# Designing a nanobody against a winged helix-turn-helix protein

The target is a winged helix-turn-helix domain-containing protein from a Planctomycetaceae bacterium.

Target sequence: MSHEPEDTPPESPAGHHISIGLAAGEIWEYLKEHGPATQTRLTRELNLPRDLVLQGIGWLAREEKLVFREVRRSRLIELA

Starting nanobody, numbered sequentially rather than by an antibody scheme: EVQLVESGGGLVQAGGSLRLSCVASGIIVSNRMLAWYRQPPGNERDWVATISRFGSAVADSVKGRFTVSRDNAKNTLYLQMNSLEPEDTATYYCWDHKNKIWGQGTLVTVSS

Backbone model:
Amino acid sequence: MSHEPEDTPPESPAGHHISIGLAAGEIWEYLKEHGPATQTRLTRELNLPRDLVLQGIGWLAREEKLVFREVRRSRLIELA
Amino acid sequence: EVQLVESGGGLVQAGGSLRLSCVASGIIVSNRMLAWYRQPPGNERDWVATISRFGSAVADSVKGRFTVSRDNAKNTLYLQMNSLEPEDTATYYCWDHKNKIWGQGTLVTVSS
């Protein structure tokens, strides 16, 4: 008997990779429309879990689609 | 309070079609990453389809047969299932990635 509410679903490798790719697409579209943003702003504005946003940023960074800028005490993320 | 309620399940002959609905409250379907999962009898839940603002995808085993979509006016997520096979027999659930909440499920039985 499993009765843990809010259990994370068992993700197949394909389902997990799809979720990351879709998150990366949402991040890419947000940055295109609104310009540079912090990770915190992306997490808040996209209605995605924080870990999925970070995975999506990693996906885009690996594809060389991002630039990271240090501005005062913040890291801004923008499209390359 | 976020709630997801699935419906549309039932008994259908192999080769038939069925559309499942997931009505959401407490969230706006159009701005969420939502998914369909299914649990065949005696097995684990398997991923079926995901939709987000950016796009959508379905599992390889249902590609060409299942389509995920939504109706923003009705705040509802759909799973259109065509060319059903007995292997599609399962309880189907919708899932909200943001709130980590399942619906209660709807049973689909495909007879040969």

Every structure and outcome here is a computed prediction, with no binding measurements behind it.

## The CDR loops around target Glu26 and Pro49

Q: What happens when the nanobody takes Ser52Arg, Gly55Thr, His97Lys and Lys100Arg?

A: The design ranks far worse than its parent, the starting nanobody. In the parent, Ser52 in CDR2 hydrogen-bonds to target Glu26, and His97 in CDR3 rests on target Pro49. Arginine might seem a natural partner for glutamate, but no reliable binding pose emerges, leaving the cause unclear.

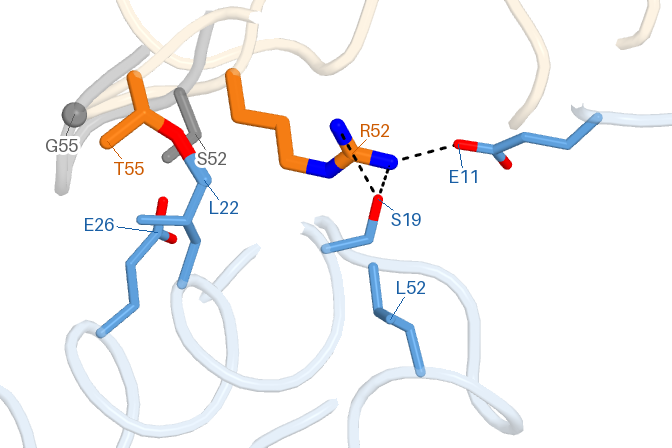
Ser52Arg and Gly55Thr near target Leu22 and Glu26, with old side chains gray, new ones orange and target residues blue. The close-ups each come from a single predicted structure, whose polar contacts are dashed; a bond that most other predictions lack is treated as absent in the text.

Q: How does the nanobody fare with Arg32Leu, Ser52Lys, Phe54Trp and Gly55Ser?

A: It is expected to be a much weaker binder. CDR1's position 32 loses its hydrogen bond to target Asn47. Lys52 reaches the target's Leu46 backbone, while Trp54 leaves target Leu22 and Gly25 and meets Tyr30. The whole nanobody shifts, suggesting that the larger CDR2 residues do not fit the original arrangement.

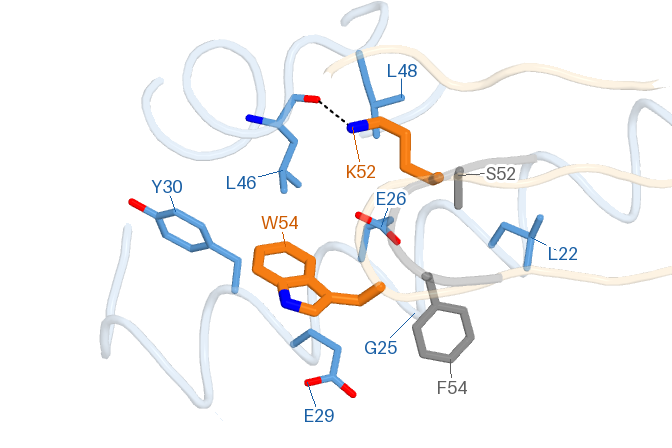
Phe54Trp and Ser52Lys among target Leu22, Glu26, Tyr30 and Leu46.

Q: What about Arg32Leu, Met33Trp, Ser52Arg and Arg53Trp?

A: This set ranks far worse, and its position on the target is uncertain. The parent's Met33, in CDR1, nestles among target Ser19, Leu22, Ala23, Leu48 and Leu52. A rigid tryptophan may be too big for that mostly hydrophobic pocket, though the other swaps could also be responsible.

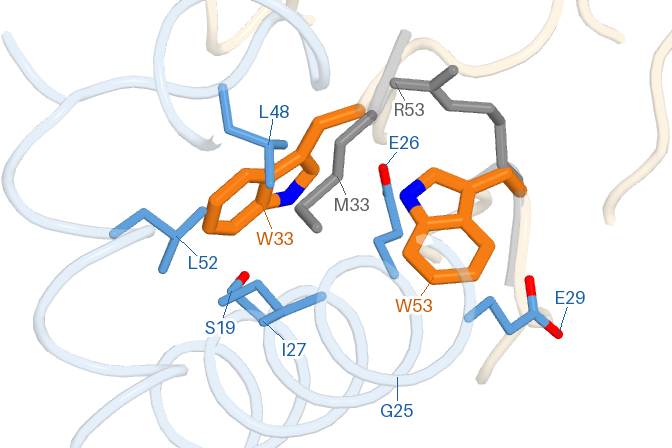
Met33Trp and Arg53Trp near target Ser19, Glu26 and Leu48, overlaid on the parent's pose.

Q: Where do Asn31Tyr, Ala57Leu and His97Tyr take the design?

A: It ranks far worse, without a dependable pose. All the swaps add bulk: Asn31 only grazed target Leu46 and Asn47, Ala57 lay against target Ile18, and His97 against target Pro49. Crowding is plausible, but its location is unknown.

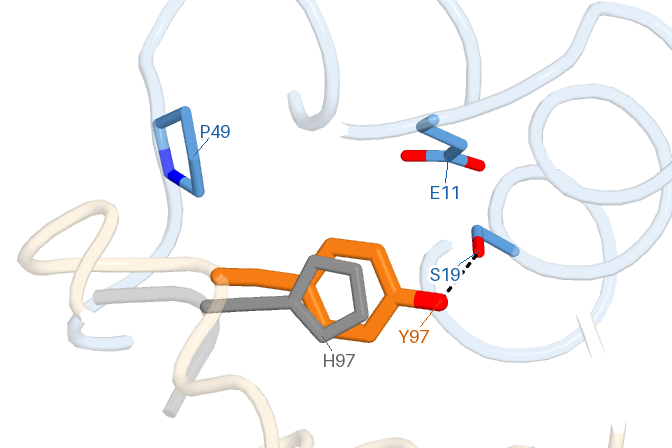
His97Tyr beside target Ser19 and Pro49.

Q: And if His97Tyr comes with Arg32Tyr and Ser56Thr?

A: The result is expected to be a stronger binder and becomes the parent. Tyr97 keeps target Pro49 and also reaches Ser19, so the broader ring may cover this surface better. Tyr32 leans on target Asn47 without arginine's hydrogen bond, and Thr56, like serine, only brushes target Leu22. The gain belongs to the set, and comes despite Ser52 losing its bond to target Glu26.

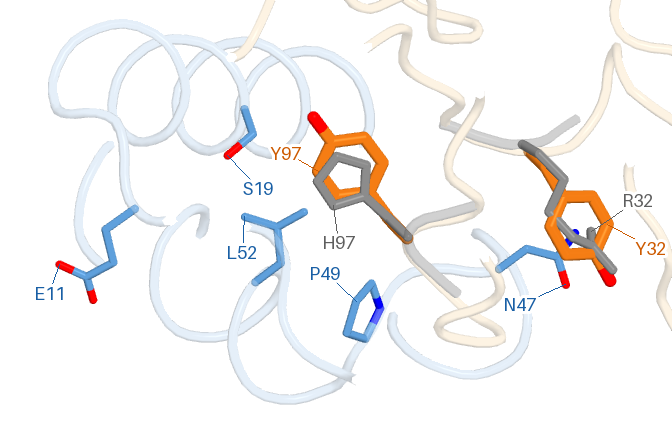
His97Tyr and Arg32Tyr with target Ser19, Asn47 and Pro49.

## CDR2 and the target helix from Ile18 to Glu29

Q: What do Asn31Thr, Ser52Asp and Tyr97Thr do?

A: They yield what is expected to be a far weaker binder. Asp52 puts a negative charge beside target Glu26, and the nanobody's Arg53 loses its salt bridge to that glutamate, so repulsion is a likely contributor. Thr97 gives up target Ser19, while position 31 still hydrogen-bonds to target Asn47.

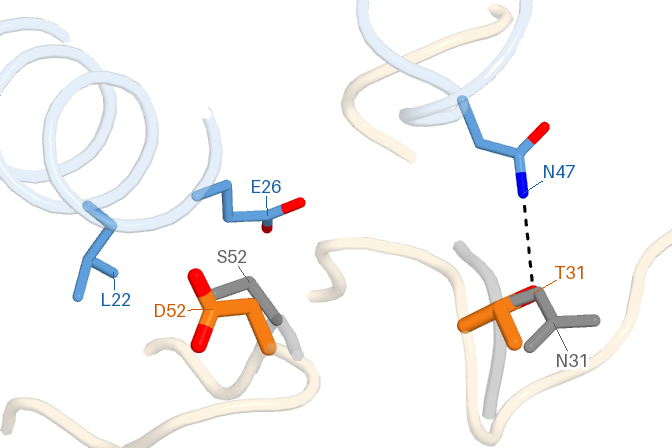
Ser52Asp and Asn31Thr near target Leu22, Glu26 and Asn47.

Q: How does Ser52Ile do alongside Tyr97Thr?

A: The pair ranks worse than the parent, though less severely than the previous design. Uncharged Ile52 touches target Leu22 as well as Glu26, but neighboring Arg53 loses its hydrogen bond to the target's Glu45 backbone. Thr97 again misses target Ser19. Either added bulk at 52 or the missing ring could account for the drop.

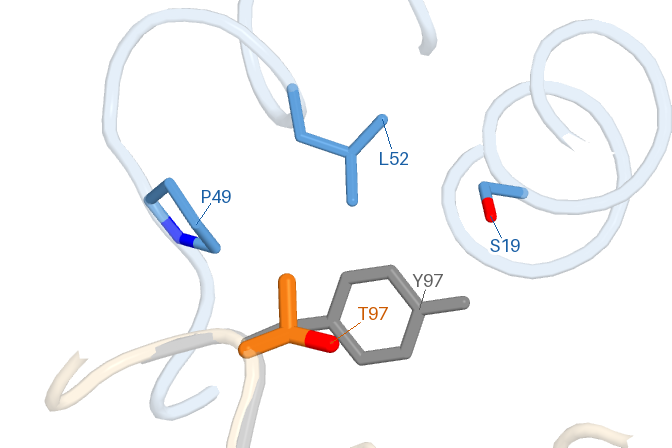
Tyr97Thr with target Ser19, Pro49 and Leu52.

Q: What comes of Arg53Tyr and Thr56Ser?

A: A weaker binder is expected. Arg53 formed a salt bridge with target Glu26 and hydrogen-bonded to the target's Glu45 backbone. Neutral tyrosine does neither, although it bonds to the Glu26 backbone. Position 56 hardly touches the target either way, making the lost arginine the likelier cause.

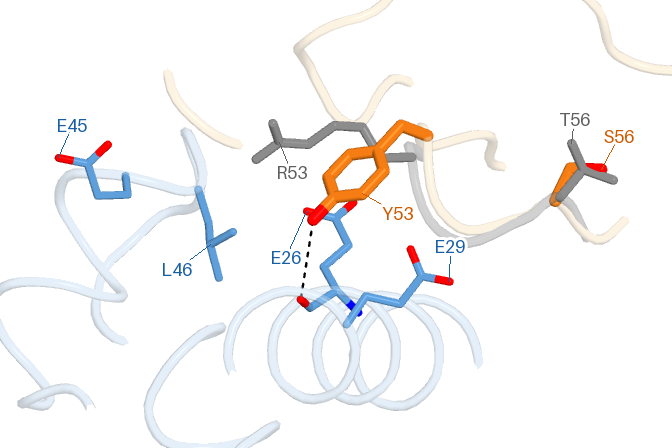
Arg53Tyr and Thr56Ser with target Glu26, Glu45 and Leu46.

Q: What is the effect of Ile28Ala and Ala57Gly?

A: This design ranks better and takes over as parent. CDR1's position 28 has no lasting target contact before or after, and Gly57 retains only a faint touch on target Ile18. Meanwhile, Ser52 meets target Leu22 and regains its hydrogen bond to Glu26. Glycine may let CDR2 settle differently, but the swapped residues' own contacts do not explain the gain.

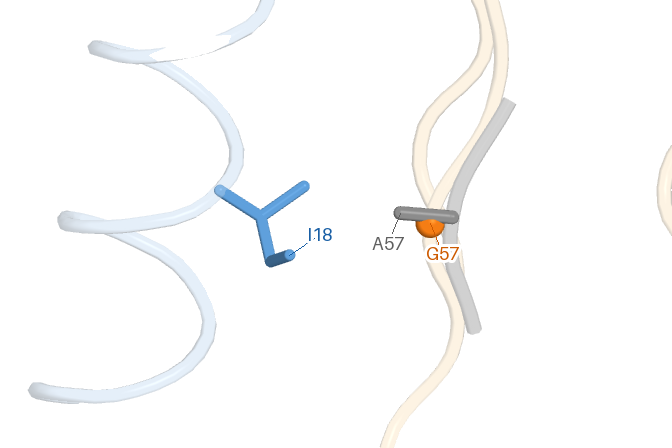
Ala57Gly next to target Ile18.

Q: How do Arg53Asn and Gly57Pro compare with this parent?

A: They rank far worse. Short, neutral Asn53 makes a backbone hydrogen bond to target Glu26 but loses the salt bridge and the bonds to the target's Glu45 and Leu46 backbone. Pro57 gains contact with target Ile18 and Leu22, yet the nanobody's Met33 loses part of its pocket. Proline's rigidity may add to the cost of removing arginine.

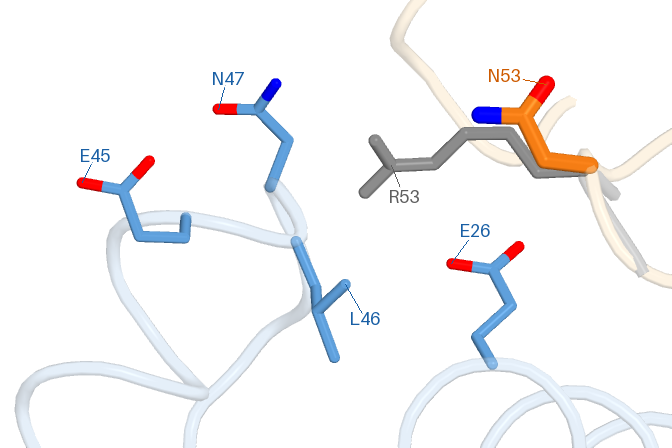
Arg53Asn near target Glu26, Glu45 and Leu46.

## The Met33 pocket and its surroundings

Q: What follows from Met33Thr, Phe54His and Lys98Ile?

A: The nanobody is expected to be a much weaker binder. Thr33 hydrogen-bonds to target Glu26 but abandons methionine's pocket. His54 keeps phenylalanine's contacts and adds a bond to target Glu29, while Ile98 trades a bond to the target's Leu48 backbone for contact with Pro49. The new polar contacts apparently cannot make up for the lost hydrophobic packing.

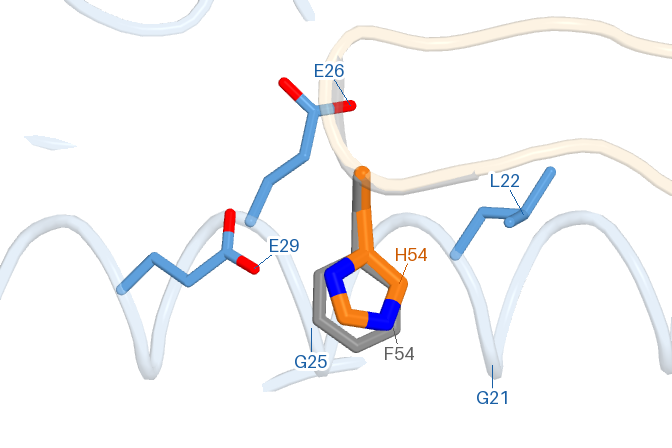
Phe54His against target Leu22, Gly25, Glu26 and Glu29.

Q: What if CDR1 takes Tyr32Ser and Met33Val?

A: The design ranks far worse and cannot be placed with confidence. Serine removes the ring that lay against target Asn47. Valine is hydrophobic but short and branched, so it may be unable to span the pocket as methionine does.

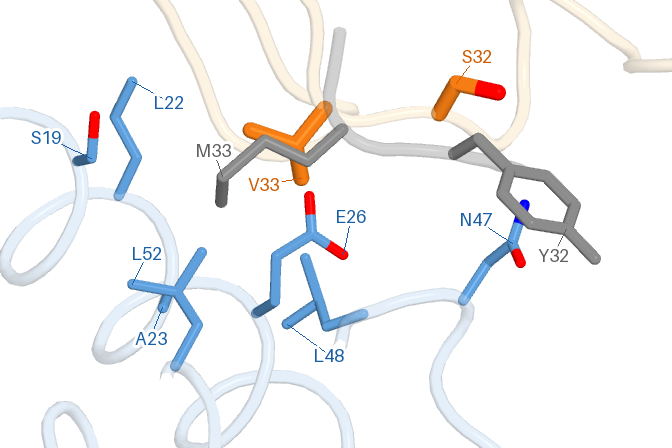
Met33Val and Tyr32Ser near target Leu22, Asn47, Leu48 and Leu52.

Q: How do Asn31Tyr, Arg53Pro and Tyr97Ala turn out?

A: A far weaker binder is expected, with no trustworthy pose. Proline cannot reproduce Arg53's salt bridge to target Glu26, and alanine lacks the ring that covered target Ser19 and Pro49. Asn31 bonded to target Asn47 through its backbone, so tyrosine's effect there is harder to judge.

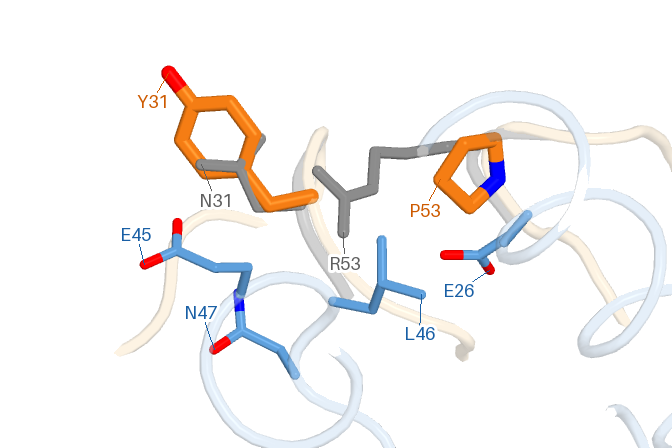
Arg53Pro and Asn31Tyr near target Glu26 and Asn47, superimposed on the parent's pose.

Q: What about combining Tyr32Ser, Tyr97Trp and Lys98Ile?

A: The combination ranks worse. Ser32 scarcely reaches target Asn47, Trp97 exchanges target Ser19 for Pro9, and Ile98 lacks the bond to the target's Leu48 backbone. Arg53 also loses its salt bridge, hinting that changes here disturb the fit in CDR2.

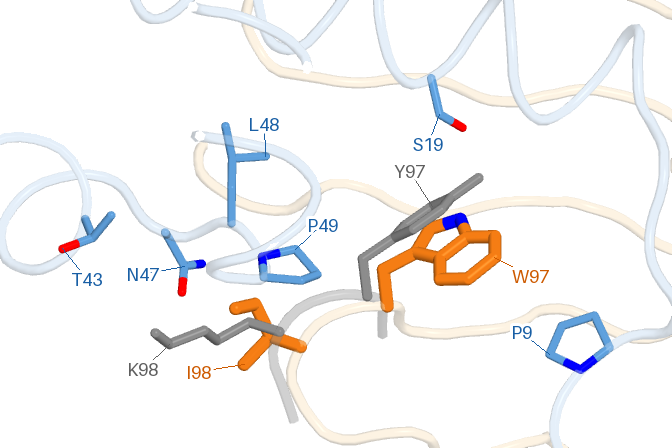
Lys98Ile and Tyr97Trp with target Pro9, Ser19, Leu48 and Pro49.

Q: Where do Tyr32Arg and Met33Arg leave the nanobody?

A: It ranks far worse, and its binding pose is unresolved. Arg32 was compatible with the starting interface, so suspicion falls on Arg33. It is long and flexible like methionine, but would bring a charge among target Leu22, Leu48 and Leu52.

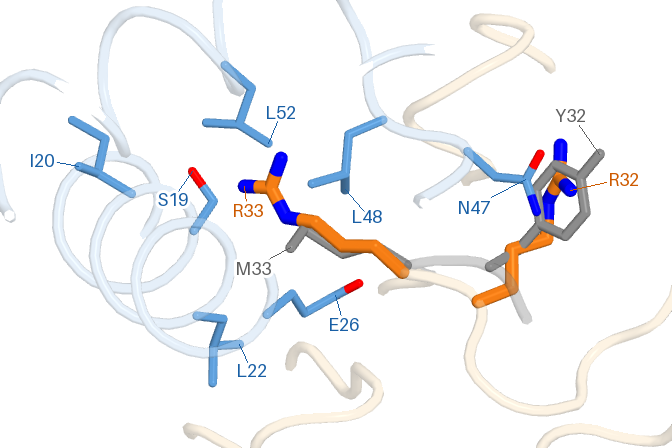
Met33Arg and Tyr32Arg near target Leu22, Asn47 and Leu48, laid over the parent's pose.

Q: What results from Met33Gly, Gly55Ser and Tyr97Arg?

A: This too is expected to be a far weaker binder, with no convincing pose. Gly33 offers nothing to fill the pocket, Ser55 adds a side chain near target Leu22, and Arg97 replaces the ring on target Pro49 with a charged chain. Their separate effects are unknown.

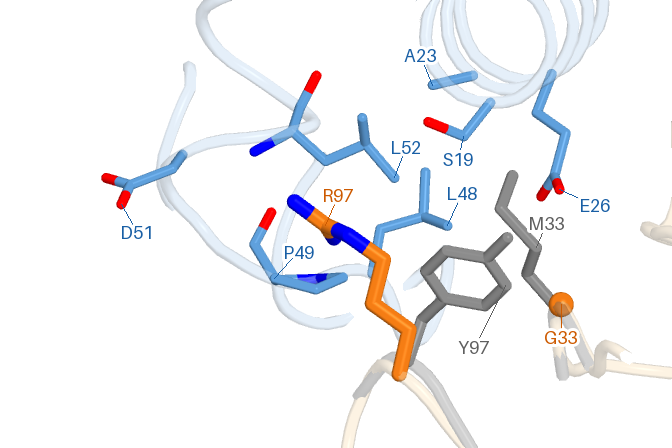
Met33Gly and Tyr97Arg near target Ser19, Leu48 and Pro49, shown on the parent's pose.

## Position 54 and the CDR3 edge

Q: How does the design respond to Phe54Thr, Gly55Ile, Trp95Arg and Tyr97His?

A: It ranks far worse. Thr54 hydrogen-bonds to target Glu26 but loses the ring's broad contact along the helix, and Ile55 moves against target Gly25 and Glu26. Arg95 gives up tryptophan's hold on target Asp7 and Pro9, while His97 loses target Ser19. The nanobody shifts, perhaps because aromatic packing is reduced on both sides of the interface.

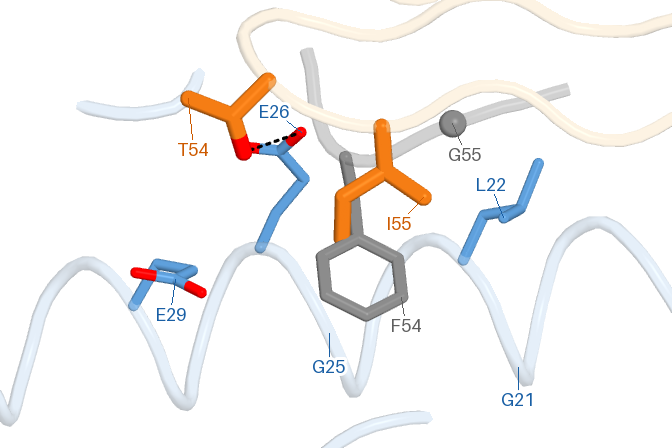
Phe54Thr and Gly55Ile beside target Leu22, Gly25, Glu26 and Glu29.

Q: What do Ser30Arg, Ser52Gly, Phe54Tyr and Lys100Ser bring?

A: The design is expected to be a stronger binder, and all its swaps are kept. Gly52 loses serine's hydrogen bond to target Glu26, but Arg53 gains a backbone bond to that residue. Tyr54 stays on target Glu26 and Glu29 while leaving Leu22 and Gly25. Neither Arg30 nor Ser100 makes a stable target contact. Extra room at 52 may help, though no swap is isolated.

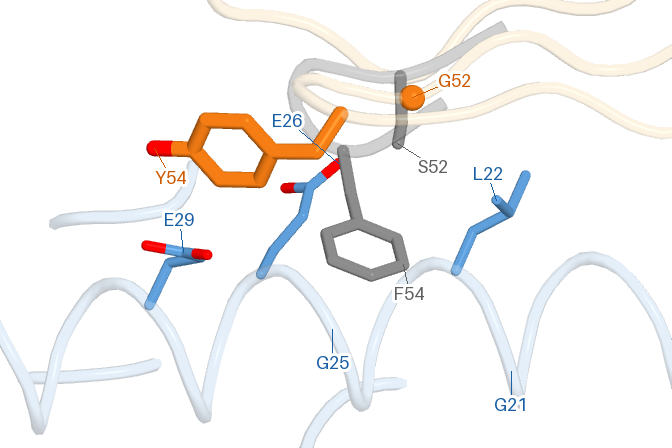
Phe54Tyr and Ser52Gly near target Leu22, Glu26 and Glu29.

## The whole interface

This last design is the best overall, ranking far better than the start with a confidently predicted interface. It carries Ile28Ala, Ser30Arg, Arg32Tyr, Ser52Gly, Phe54Tyr, Ser56Thr, Ala57Gly, His97Tyr and Lys100Ser.

Final sequence: EVQLVESGGGLVQAGGSLRLSCVASGIAVRNYMLAWYRQPPGNERDWVATIGRYGTGVADSVKGRFTVSRDNAKNTLYLQMNSLEPEDTATYYCWDYKNSIWGQGTLVTVSS

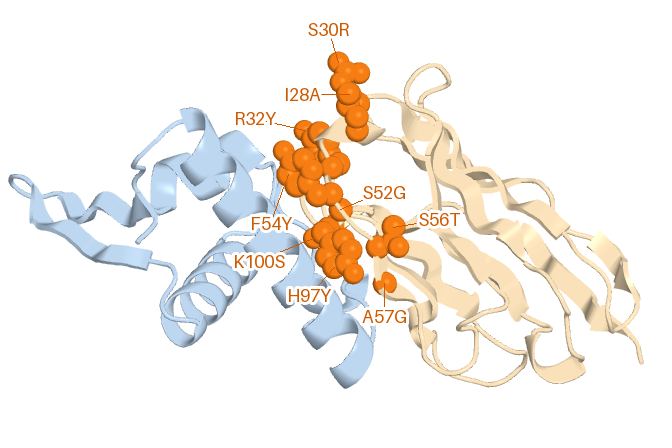
The final complex, with the target pale blue, the nanobody pale orange and side chains that differ from the start as orange spheres.

The predictions favor a flexible hydrophobic side chain, methionine, at nanobody position 33 to fill the pocket lined by target Leu22, Leu48 and Leu52. They favor arginine at 53, linking the charge of target Glu26 to the backbone of Glu45 and Leu46. Every design replacing either residue ranks worse, although always with other swaps present.

Around that core, the better designs place tyrosine at 32 against target Asn47, phenylalanine or tyrosine at 54 against target Glu26 and Glu29, and tyrosine at 97 across target Ser19 and Pro49. Lys98 stays beside target Asn47 and Leu48. The nanobody's Tyr37, Trp95 and Trp102 gather on target Pro9, while its Trp47 covers target Ala14, Gly15 and Ile18.

The predictions also favor small residues in CDR2, with glycine at 52, 55 and 57. The choices to avoid appear to be bulk at those positions, a negative charge beside target Glu26, and a short, charged or oversized residue in the methionine pocket.